# Fitting a minibinder to an AraC/XylS-type helix-turn-helix protein

The site posed a problem of mixed chemistry: an exposed helix and its neighboring loop presented leucine, methionine, alanine and proline alongside several arginines. Nonpolar groups favor being shielded from water, whereas charged groups give up water only at a cost, and a binder had to accommodate both. The target was an HTH AraC/XylS-type domain-containing protein from Microbacterium sp. Root61, and the binder was a 72-residue miniprotein.

Target sequence: MSDGRSAASHAEASIQPPDALVRAMAIAVIRTRHRDPSFSVEVLAHELHVSVRHLHRCFAGHESVGRLIARSRALAAEMLLIHDPAASNGEIALRAGFSSPATMRAHLQRHTGNTPRELRQALTATGRDAGSAPASSAA

Starting binder sequence: MFAEFFRIMLGFVPDEADEEEFESPDHQRRAKAVVRREAPENSEVFKEFLDVMIEEGVNELFLELLREGRRA

Predicted structure:
């Protein structure tokens, strides 16, 4: 850190921001762009003018950049499933930034522990659909 | 790109202002003019960046870059 203090008008290499600032900007971009299905670690690194390897290094000791993107998308999908349960899995996956409903399901399980069906049913706690009554209790 | 993003969004070439003028009206006017020209998502990225700087504890690094840019 002290190296940058003495170099006000020299080579461009000393103008590069510290890794911690790169990480902060990366987090900010992820927070605003994770719902875009075309957004990726590669797109993020390109927009920040760093290599993917450099970007991963900025997250050393923290949640990885790829996991942060996926978790952000999973949380968005969770909210969409809870509050718009009539939308299809494909619609929700796209709106949350996933490339497919299969990818969304995997990340929902990983980050929330729930399936899309479980999340759709979270607010409708009446519980007794006509087709789901316990048949064994008919005796 | 990162440095260009700073410069465009905040007008962040603090000429000869010290730290207390970090939020001078001139810099804010220029930053708002740039944001008005840029896509709305760039404005939201800057708002998030300010929050993340505080959360990640990089506010001091940011201020240090300001001082180095002004006073060499």
């Amino acid at each position: 850190m002290s190296d940058g203090r003495s170099a006000a008008s020299h080579a461009e290499a000393s103008i590069q921001p510290p890794d911690a600032l790169v990480r902060a900007m990366a987090i900010a971009v992820i927070r605003t762009r994770h719902r875009d299905p075309s957004f990726s670690v590669e797109v993020l690194a390109h927009e920040l003018h760093v290599s993917v390897r450099h970007l991963h290094r900025c997250f050393a000791g923290h949640e990885s950049v790829g996991r942060l993107i996926a978790r952000s998308r999973a949380l968005a999908a969770e909210m969409l499933l809870i509050h718009d349960p009539a939308a299809s899995n494909g619609e929700i996956a796209l709106r949350a930034g996933f490339s497919s409903p299969a990818t969304m399901r995997a990340h929902l399980q990983r980050h929330t522990g729930n399936t899309p069906r479980e999340l759709r049913q979270a607010l409708t706690a009446t519980g007794r659909d006509a087709g789901s009554a316990p048949a064994s209790s008919a005796a | 790109m990162f440095a260009e993003f700073f410069r465009i969004m905040l007008g962040f070439v603090p000429d000869e202002a010290d730290e207390e003028e970090f939020e001078s009206p001139d810099h804010q006017r220029r930053a708002k003019a740039v944001v008005r020209r840029e896509a709305p998502e760039n404005s939201e990225v800057f708002k998030e960046f300010l929050d993340v700087m505080i959360e990640e504890g990089v506010n001091e690094l940011f201020l240090e870059l300001l001082r180095e840019g002004r006073r060499a």

All structures, and all judgments of whether binding rose, fell or held, were computed rather than measured. Each variant was made from and compared with the reference, meaning the best design up to that point. Every mutation was in the binder, which initially met the target mainly through its helices 1, 4 and 5.

## p.Phe49Tyr

Binder Phe49, in helix 4, rested against target Leu21, Ala24 and Met25, and this mutation added a hydroxyl to its ring. The prediction for p.Phe49Tyr: binding deteriorated sharply versus the reference. The variant could not be placed on the target with confidence. A buried hydroxyl needs both room and a hydrogen-bond partner, and this nonpolar patch probably offered too little of either.

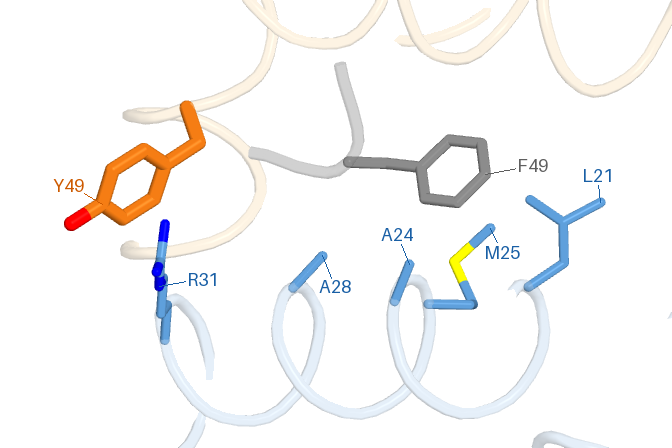
The p.Phe49Tyr variant is overlaid on the earlier pose near target Leu21, Ala24 and Met25, with the old side chain gray, the new one orange and target residues blue. Each close-up shows one of several predicted models, with close polar atoms joined by dashes; some don't hold up in repeat predictions, and the text doesn't count them.

## p.Glu55Asn

Binder Glu55, also in helix 4, formed a salt bridge with target Arg31. After p.Glu55Asn, the binder was predicted to hold the target more loosely than the reference did. No reliable binding arrangement emerged. Asparagine is shorter than glutamate and uncharged, so the lost pairing with the arginine was a likely cause.

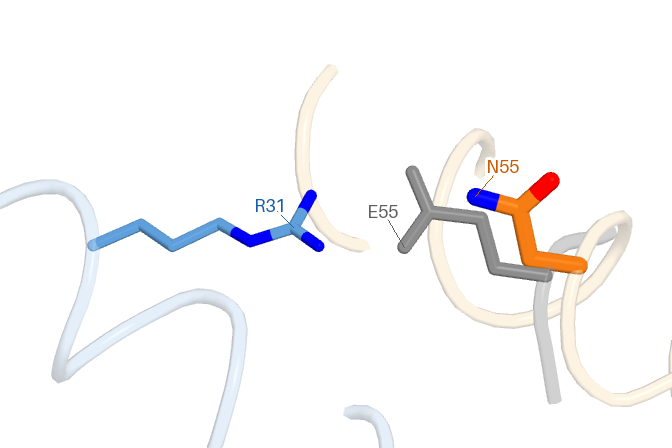
The p.Glu55Asn mutation is shown with target Arg31.

## p.Glu44Ala

Binder Glu44, in helix 4, lay against target Thr32. With p.Glu44Ala, the modelled complex stayed about as stable as before. The binder shifted, and Ala44 only grazed Thr32, suggesting that the longer side chain had contributed little. The mutation was not kept.

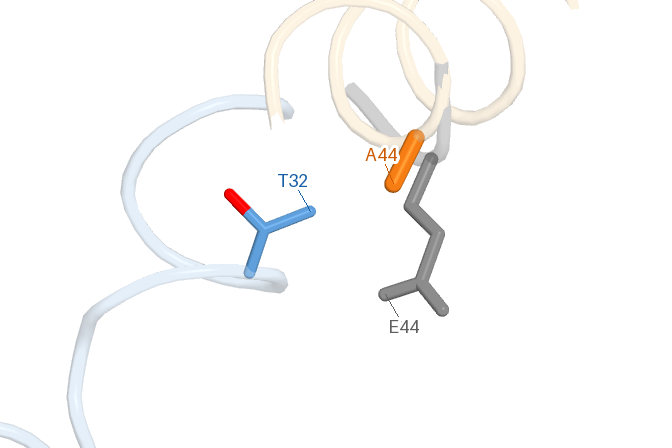
The p.Glu44Ala mutation is shown with target Thr32.

## p.Asn59Thr

Binder Asn59, in helix 5, had no consistent contact with the target. As for p.Asn59Thr, the binder ended up with better predicted binding, and this variant became the reference. Thr59 made no lasting contact either, but the binder repositioned and its Met9 met target Met25. The benefit was presumably indirect, perhaps arising from how threonine influenced helix 5, though the contacts did not establish a mechanism.

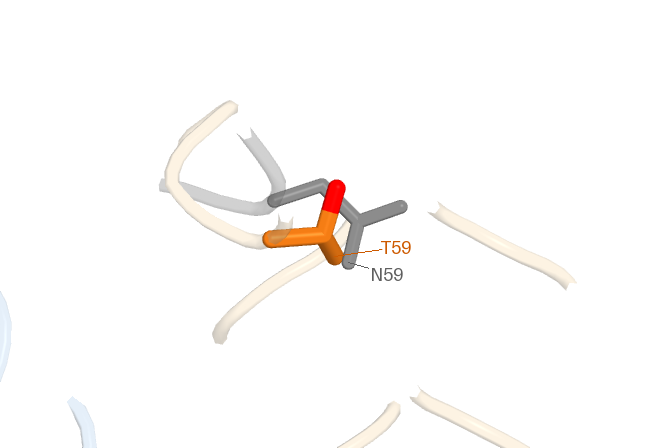
The p.Asn59Thr mutation is shown with no target residue close enough to draw.

## p.Phe62Gln

In the reference, binder Phe62 of helix 5 leaned on target Leu21. For p.Phe62Gln, the computed binding verdict was strongly unfavorable. The variant had no dependable placement on the target. A flexible, polar amide was probably a poor substitute for a broad nonpolar ring against leucine, and the ring may also have supported the binder's own fold.

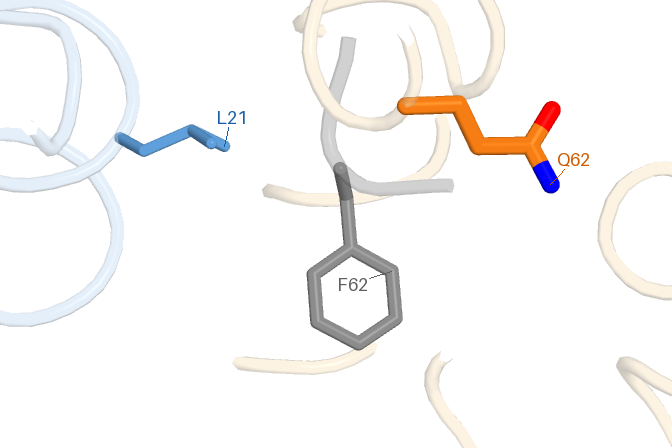
The p.Phe62Gln variant is overlaid on the earlier pose beside target Leu21.

## p.Phe2Tyr

Binder Phe2, in helix 1, touched target Gln16 and Pro17. The prediction for p.Phe2Tyr: binding held steady versus the reference. The binding geometry nevertheless changed, with Tyr2 lying against target Val29, Glu47 and Leu48, while binder Met9 left target Met25. This end of the binder seemed able to adopt alternative positions of similar merit. The reference kept Phe2.

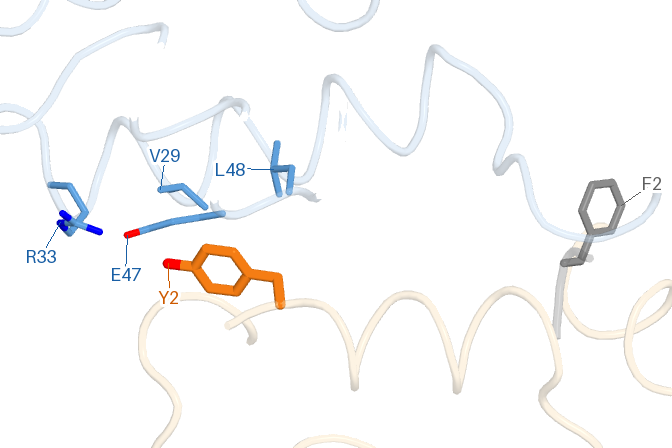
For p.Phe2Tyr, the old binder is overlaid on the new pose near target Val29, Arg33, Glu47 and Leu48.

## p.Glu60Asp

Binder Glu60, in helix 5, had no regular partner on the target. After p.Glu60Asp, the binder was expected to hold on about as tightly as the reference did. Asp60 also stayed clear of the target, although binder Phe6 picked up a contact with target Pro17. Shortening a side chain outside the interface while preserving its charge apparently mattered little, and Glu60 remained.

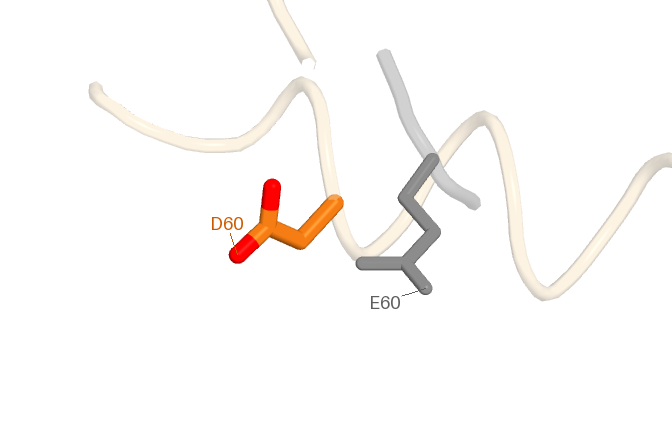
The p.Glu60Asp mutation is shown with no target residue within drawing range.

## p.Leu10Trp

Binder Leu10, in helix 1, only brushed target Met25. With p.Leu10Trp, the predicted complex remained about as strong as before. Trp10 formed no persistent contact despite its size. Extra nonpolar area helps chiefly when something buries it, which did not appear to happen here, and the mutation was set aside.

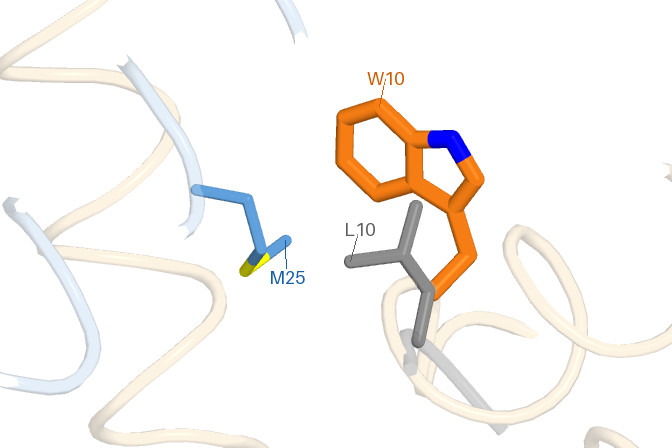
The p.Leu10Trp mutation is shown with target Met25.

## p.Glu41Gly

Binder Glu41, in a loop, had paired with target Arg33 in the starting design but had no stable contact in the current reference. As for p.Glu41Gly, the binder ended up binding about as well as before in the model. Gly41 likewise did not engage the target. With the salt bridge already gone, there was probably little to lose. The reference was unchanged.

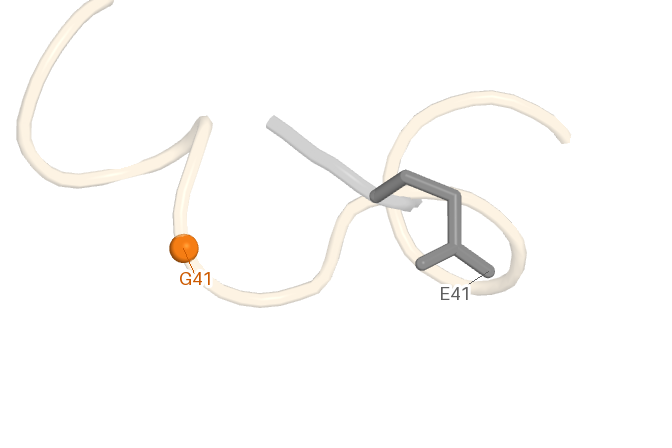
For p.Glu41Gly, the old binder is overlaid on the new pose, with no target residue near enough to draw.

## p.Met1Asn

Binder Met1, at the amino terminus, lightly touched target Ser14, Ile15 and Gln16. For p.Met1Asn, the predicted binding verdict was neutral. Asn1 had no sustained contact, suggesting that those glancing interactions had been worth little in this arrangement. Met1 was retained.

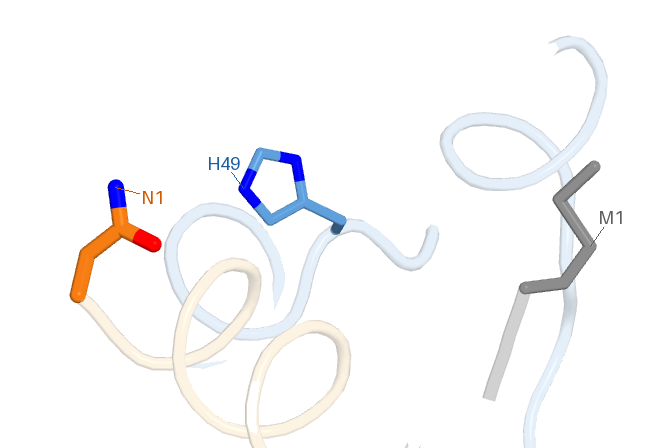
For p.Met1Asn, the old binder is overlaid on the new pose near target His49.

## p.Phe6Val

Binder Phe6, in helix 1, had originally touched target Met25 but lacked a consistent partner in the reference. The prediction for p.Phe6Val: binding improved greatly over the reference. This variant, which also carried Thr59, became the new reference.

The binder moved, and Val6 settled against target Ile15. Binder Met1 gained contact with target Met25 and Val29, and binder Phe2 with target Leu21. In exchange, binder Met9 left target Met25 and binder Glu44 left target Thr32. Replacing a bulky ring with a compact, branched side chain plausibly let helix 1 sit better on the nonpolar surface, so the gain probably extended beyond valine's own contact.

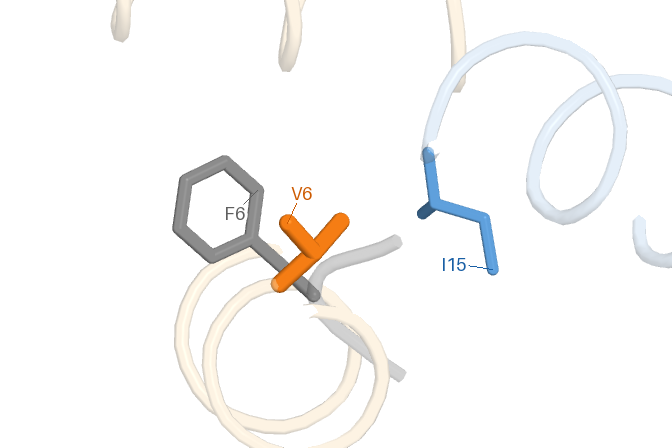
For p.Phe6Val, the old binder is overlaid on the new pose beside target Ile15.

## p.Phe2Tyr with Val6 in place

Binder Phe2 now lay against target Pro17, Leu21 and Met25, giving the same mutation a different setting. After p.Phe2Tyr, the modelled binder gripped the target about as tightly as the reference did. Tyr2 kept Pro17 and Met25 but not Leu21. Near the chain end, a hydroxyl could perhaps stay in water more easily than at binder position 49. Phe2 again stayed.

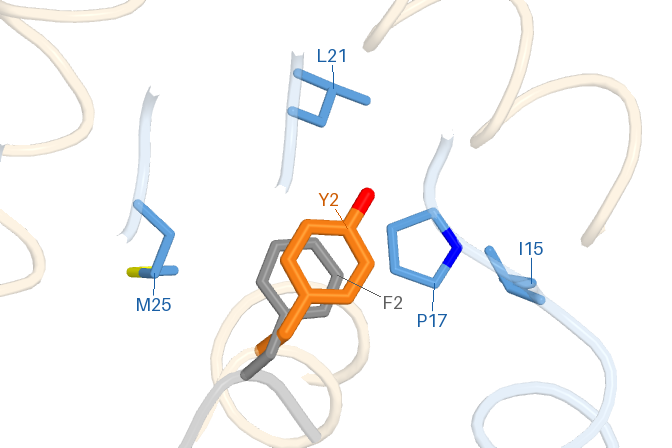
The p.Phe2Tyr mutation is shown with target Ile15, Pro17, Leu21 and Met25.

## p.Phe62Asn

Binder Phe62 still rested on target Leu21. Owing to p.Phe62Asn, the complex was predicted to weaken greatly. Asn62 made no steady contact, and the binder took up a different position. Its Phe2, Val6 and Arg7 met target Glu47, Leu48 and His49, respectively, while its Met1 lost target Met25 and Val29 and its Phe2 lost target Pro17.

The new contacts evidently did not compensate. Both amides tried at position 62 had fared poorly, on different references, supporting the inference that the position needed nonpolar bulk.

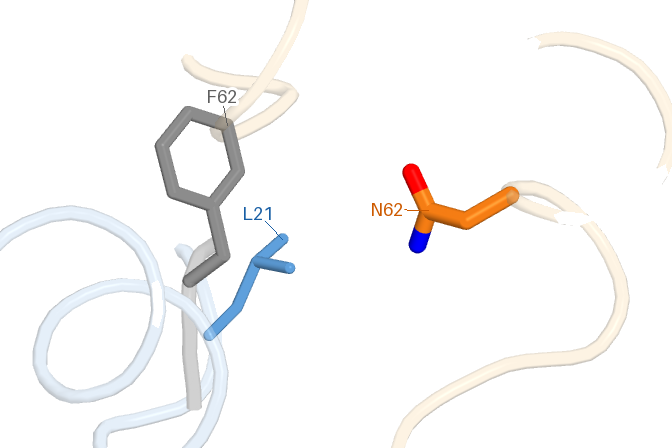
For p.Phe62Asn, the old binder is overlaid on the new pose beside target Leu21.

## p.Gly69Ala

Binder Gly69, near the end of helix 5, had no lasting contact with the target. As for p.Gly69Ala, the binder ended up with about the same predicted binding. Ala69 gained no partner. Alanine generally favors a helix more than glycine does, but any such benefit was not apparent here, and the mutation was not adopted.

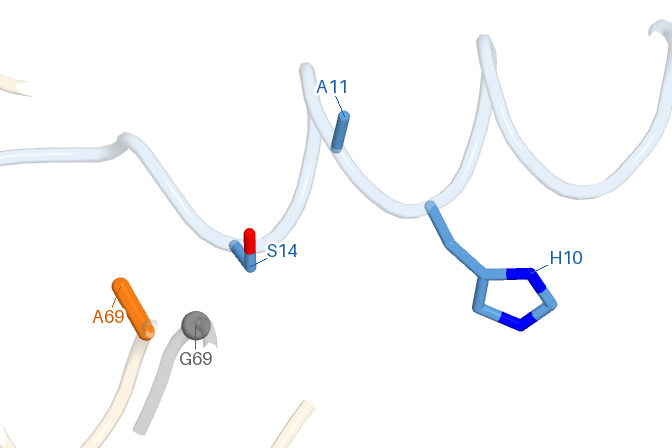
The p.Gly69Ala mutation is shown with target His10, Ala11 and Ser14.

## p.Glu56Trp

Binder Glu56, in helix 4, formed a salt bridge with target Arg23 and lay against target Ile27. For p.Glu56Trp, the computed binding verdict was heavily unfavorable. No trustworthy bound structure was obtained. Tryptophan removed the negative charge and introduced a large, rigid ring system. Either a lost salt bridge or crowding could have been responsible, and this variant could not separate them.

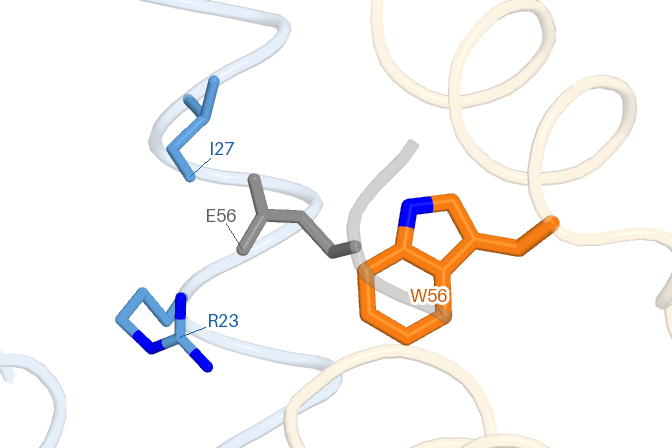
The p.Glu56Trp variant is overlaid on the earlier pose near target Arg23 and Ile27.

## p.Phe49Met

In this reference, binder Phe49 contacted target Ala24 and Met25. The prediction for p.Phe49Met: binding remained level with the reference. Met49 preserved those contacts, while binder Leu10 reached target Ala8 and binder Leu65 met target Leu21. Taken with the tyrosine result, albeit from an earlier reference, this suggested that nonpolar character and fit mattered more than aromaticity. Phe49 was kept.

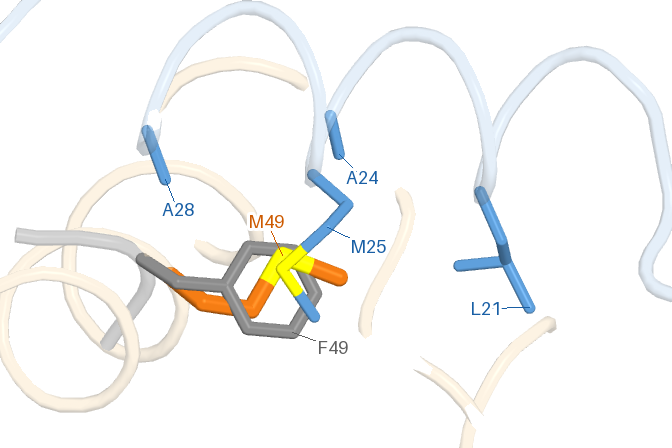
The p.Phe49Met mutation is shown with target Leu21, Ala24, Met25 and Ala28.

## p.Leu65Ile

Binder Leu65, in helix 5, only skimmed target Leu21. After p.Leu65Ile, the binder was predicted to hold on about as firmly as the reference did. Ile65 met target Ile15, while binder Phe2 and Phe5 lost contact with target Met25. The gain and the losses may have offset each other, and the mutation was not carried forward.

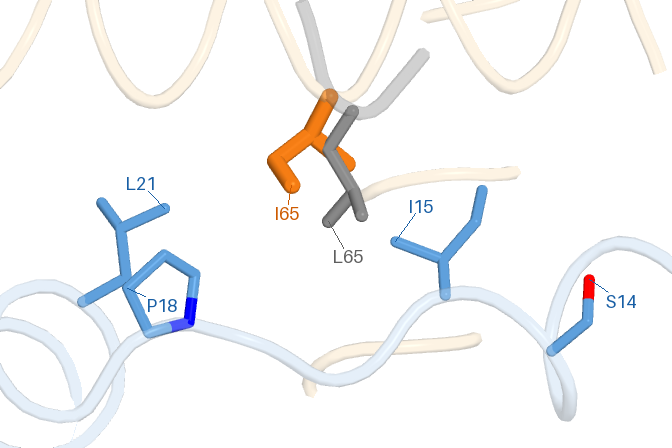
The p.Leu65Ile mutation is shown with target Ser14, Ile15, Pro18 and Leu21.

## The resulting design

The best design overall carried p.Asn59Thr and p.Phe6Val. It was predicted to bind far better than the starting design, and its interface was modelled with confidence.

Final binder sequence: MFAEFVRIMLGFVPDEADEEEFESPDHQRRAKAVVRREAPENSEVFKEFLDVMIEEGVTELFLELLREGRRA

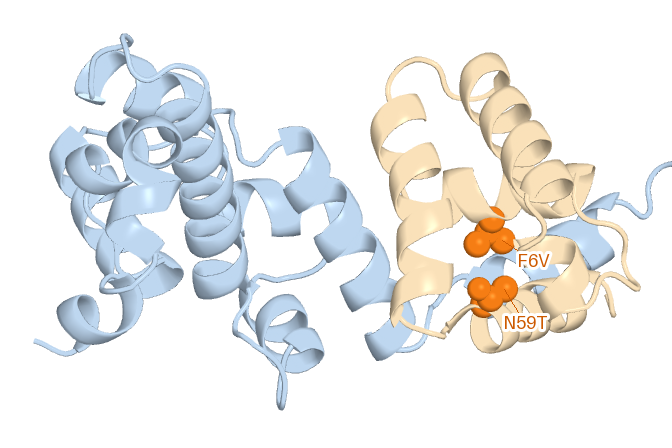
The whole final complex is shown with the target pale blue, the binder pale orange and the side chains that differ from the start as orange spheres.

## What this target wanted from a binder

The predictions favored nonpolar cover over target Leu21, Ala24 and Met25. Binder position 49 suited phenylalanine or methionine, and position 62 suited phenylalanine over either amide. Binder Val58 and Leu61 also covered Leu21, Phe5 and Phe46 met Met25, and Val45 and Val52 extended the packing around target Ala28, although none of these was tested by mutation.

In helix 1, the predictions preferred compact valine to phenylalanine at position 6, facing target Ile15, and accepted either phenylalanine or tyrosine at position 2. They also preferred threonine to asparagine at binder position 59, without direct target contact.

Beside the nonpolar patch, they favored keeping binder Glu55 opposite target Arg31 and binder Glu56 opposite target Arg23, with the untested Glu48 also pairing with Arg31. The changes to avoid, by these predictions, were a hydroxyl on the ring at position 49, a polar amide at position 62, and uncharged replacements such as asparagine at 55 or tryptophan at 56.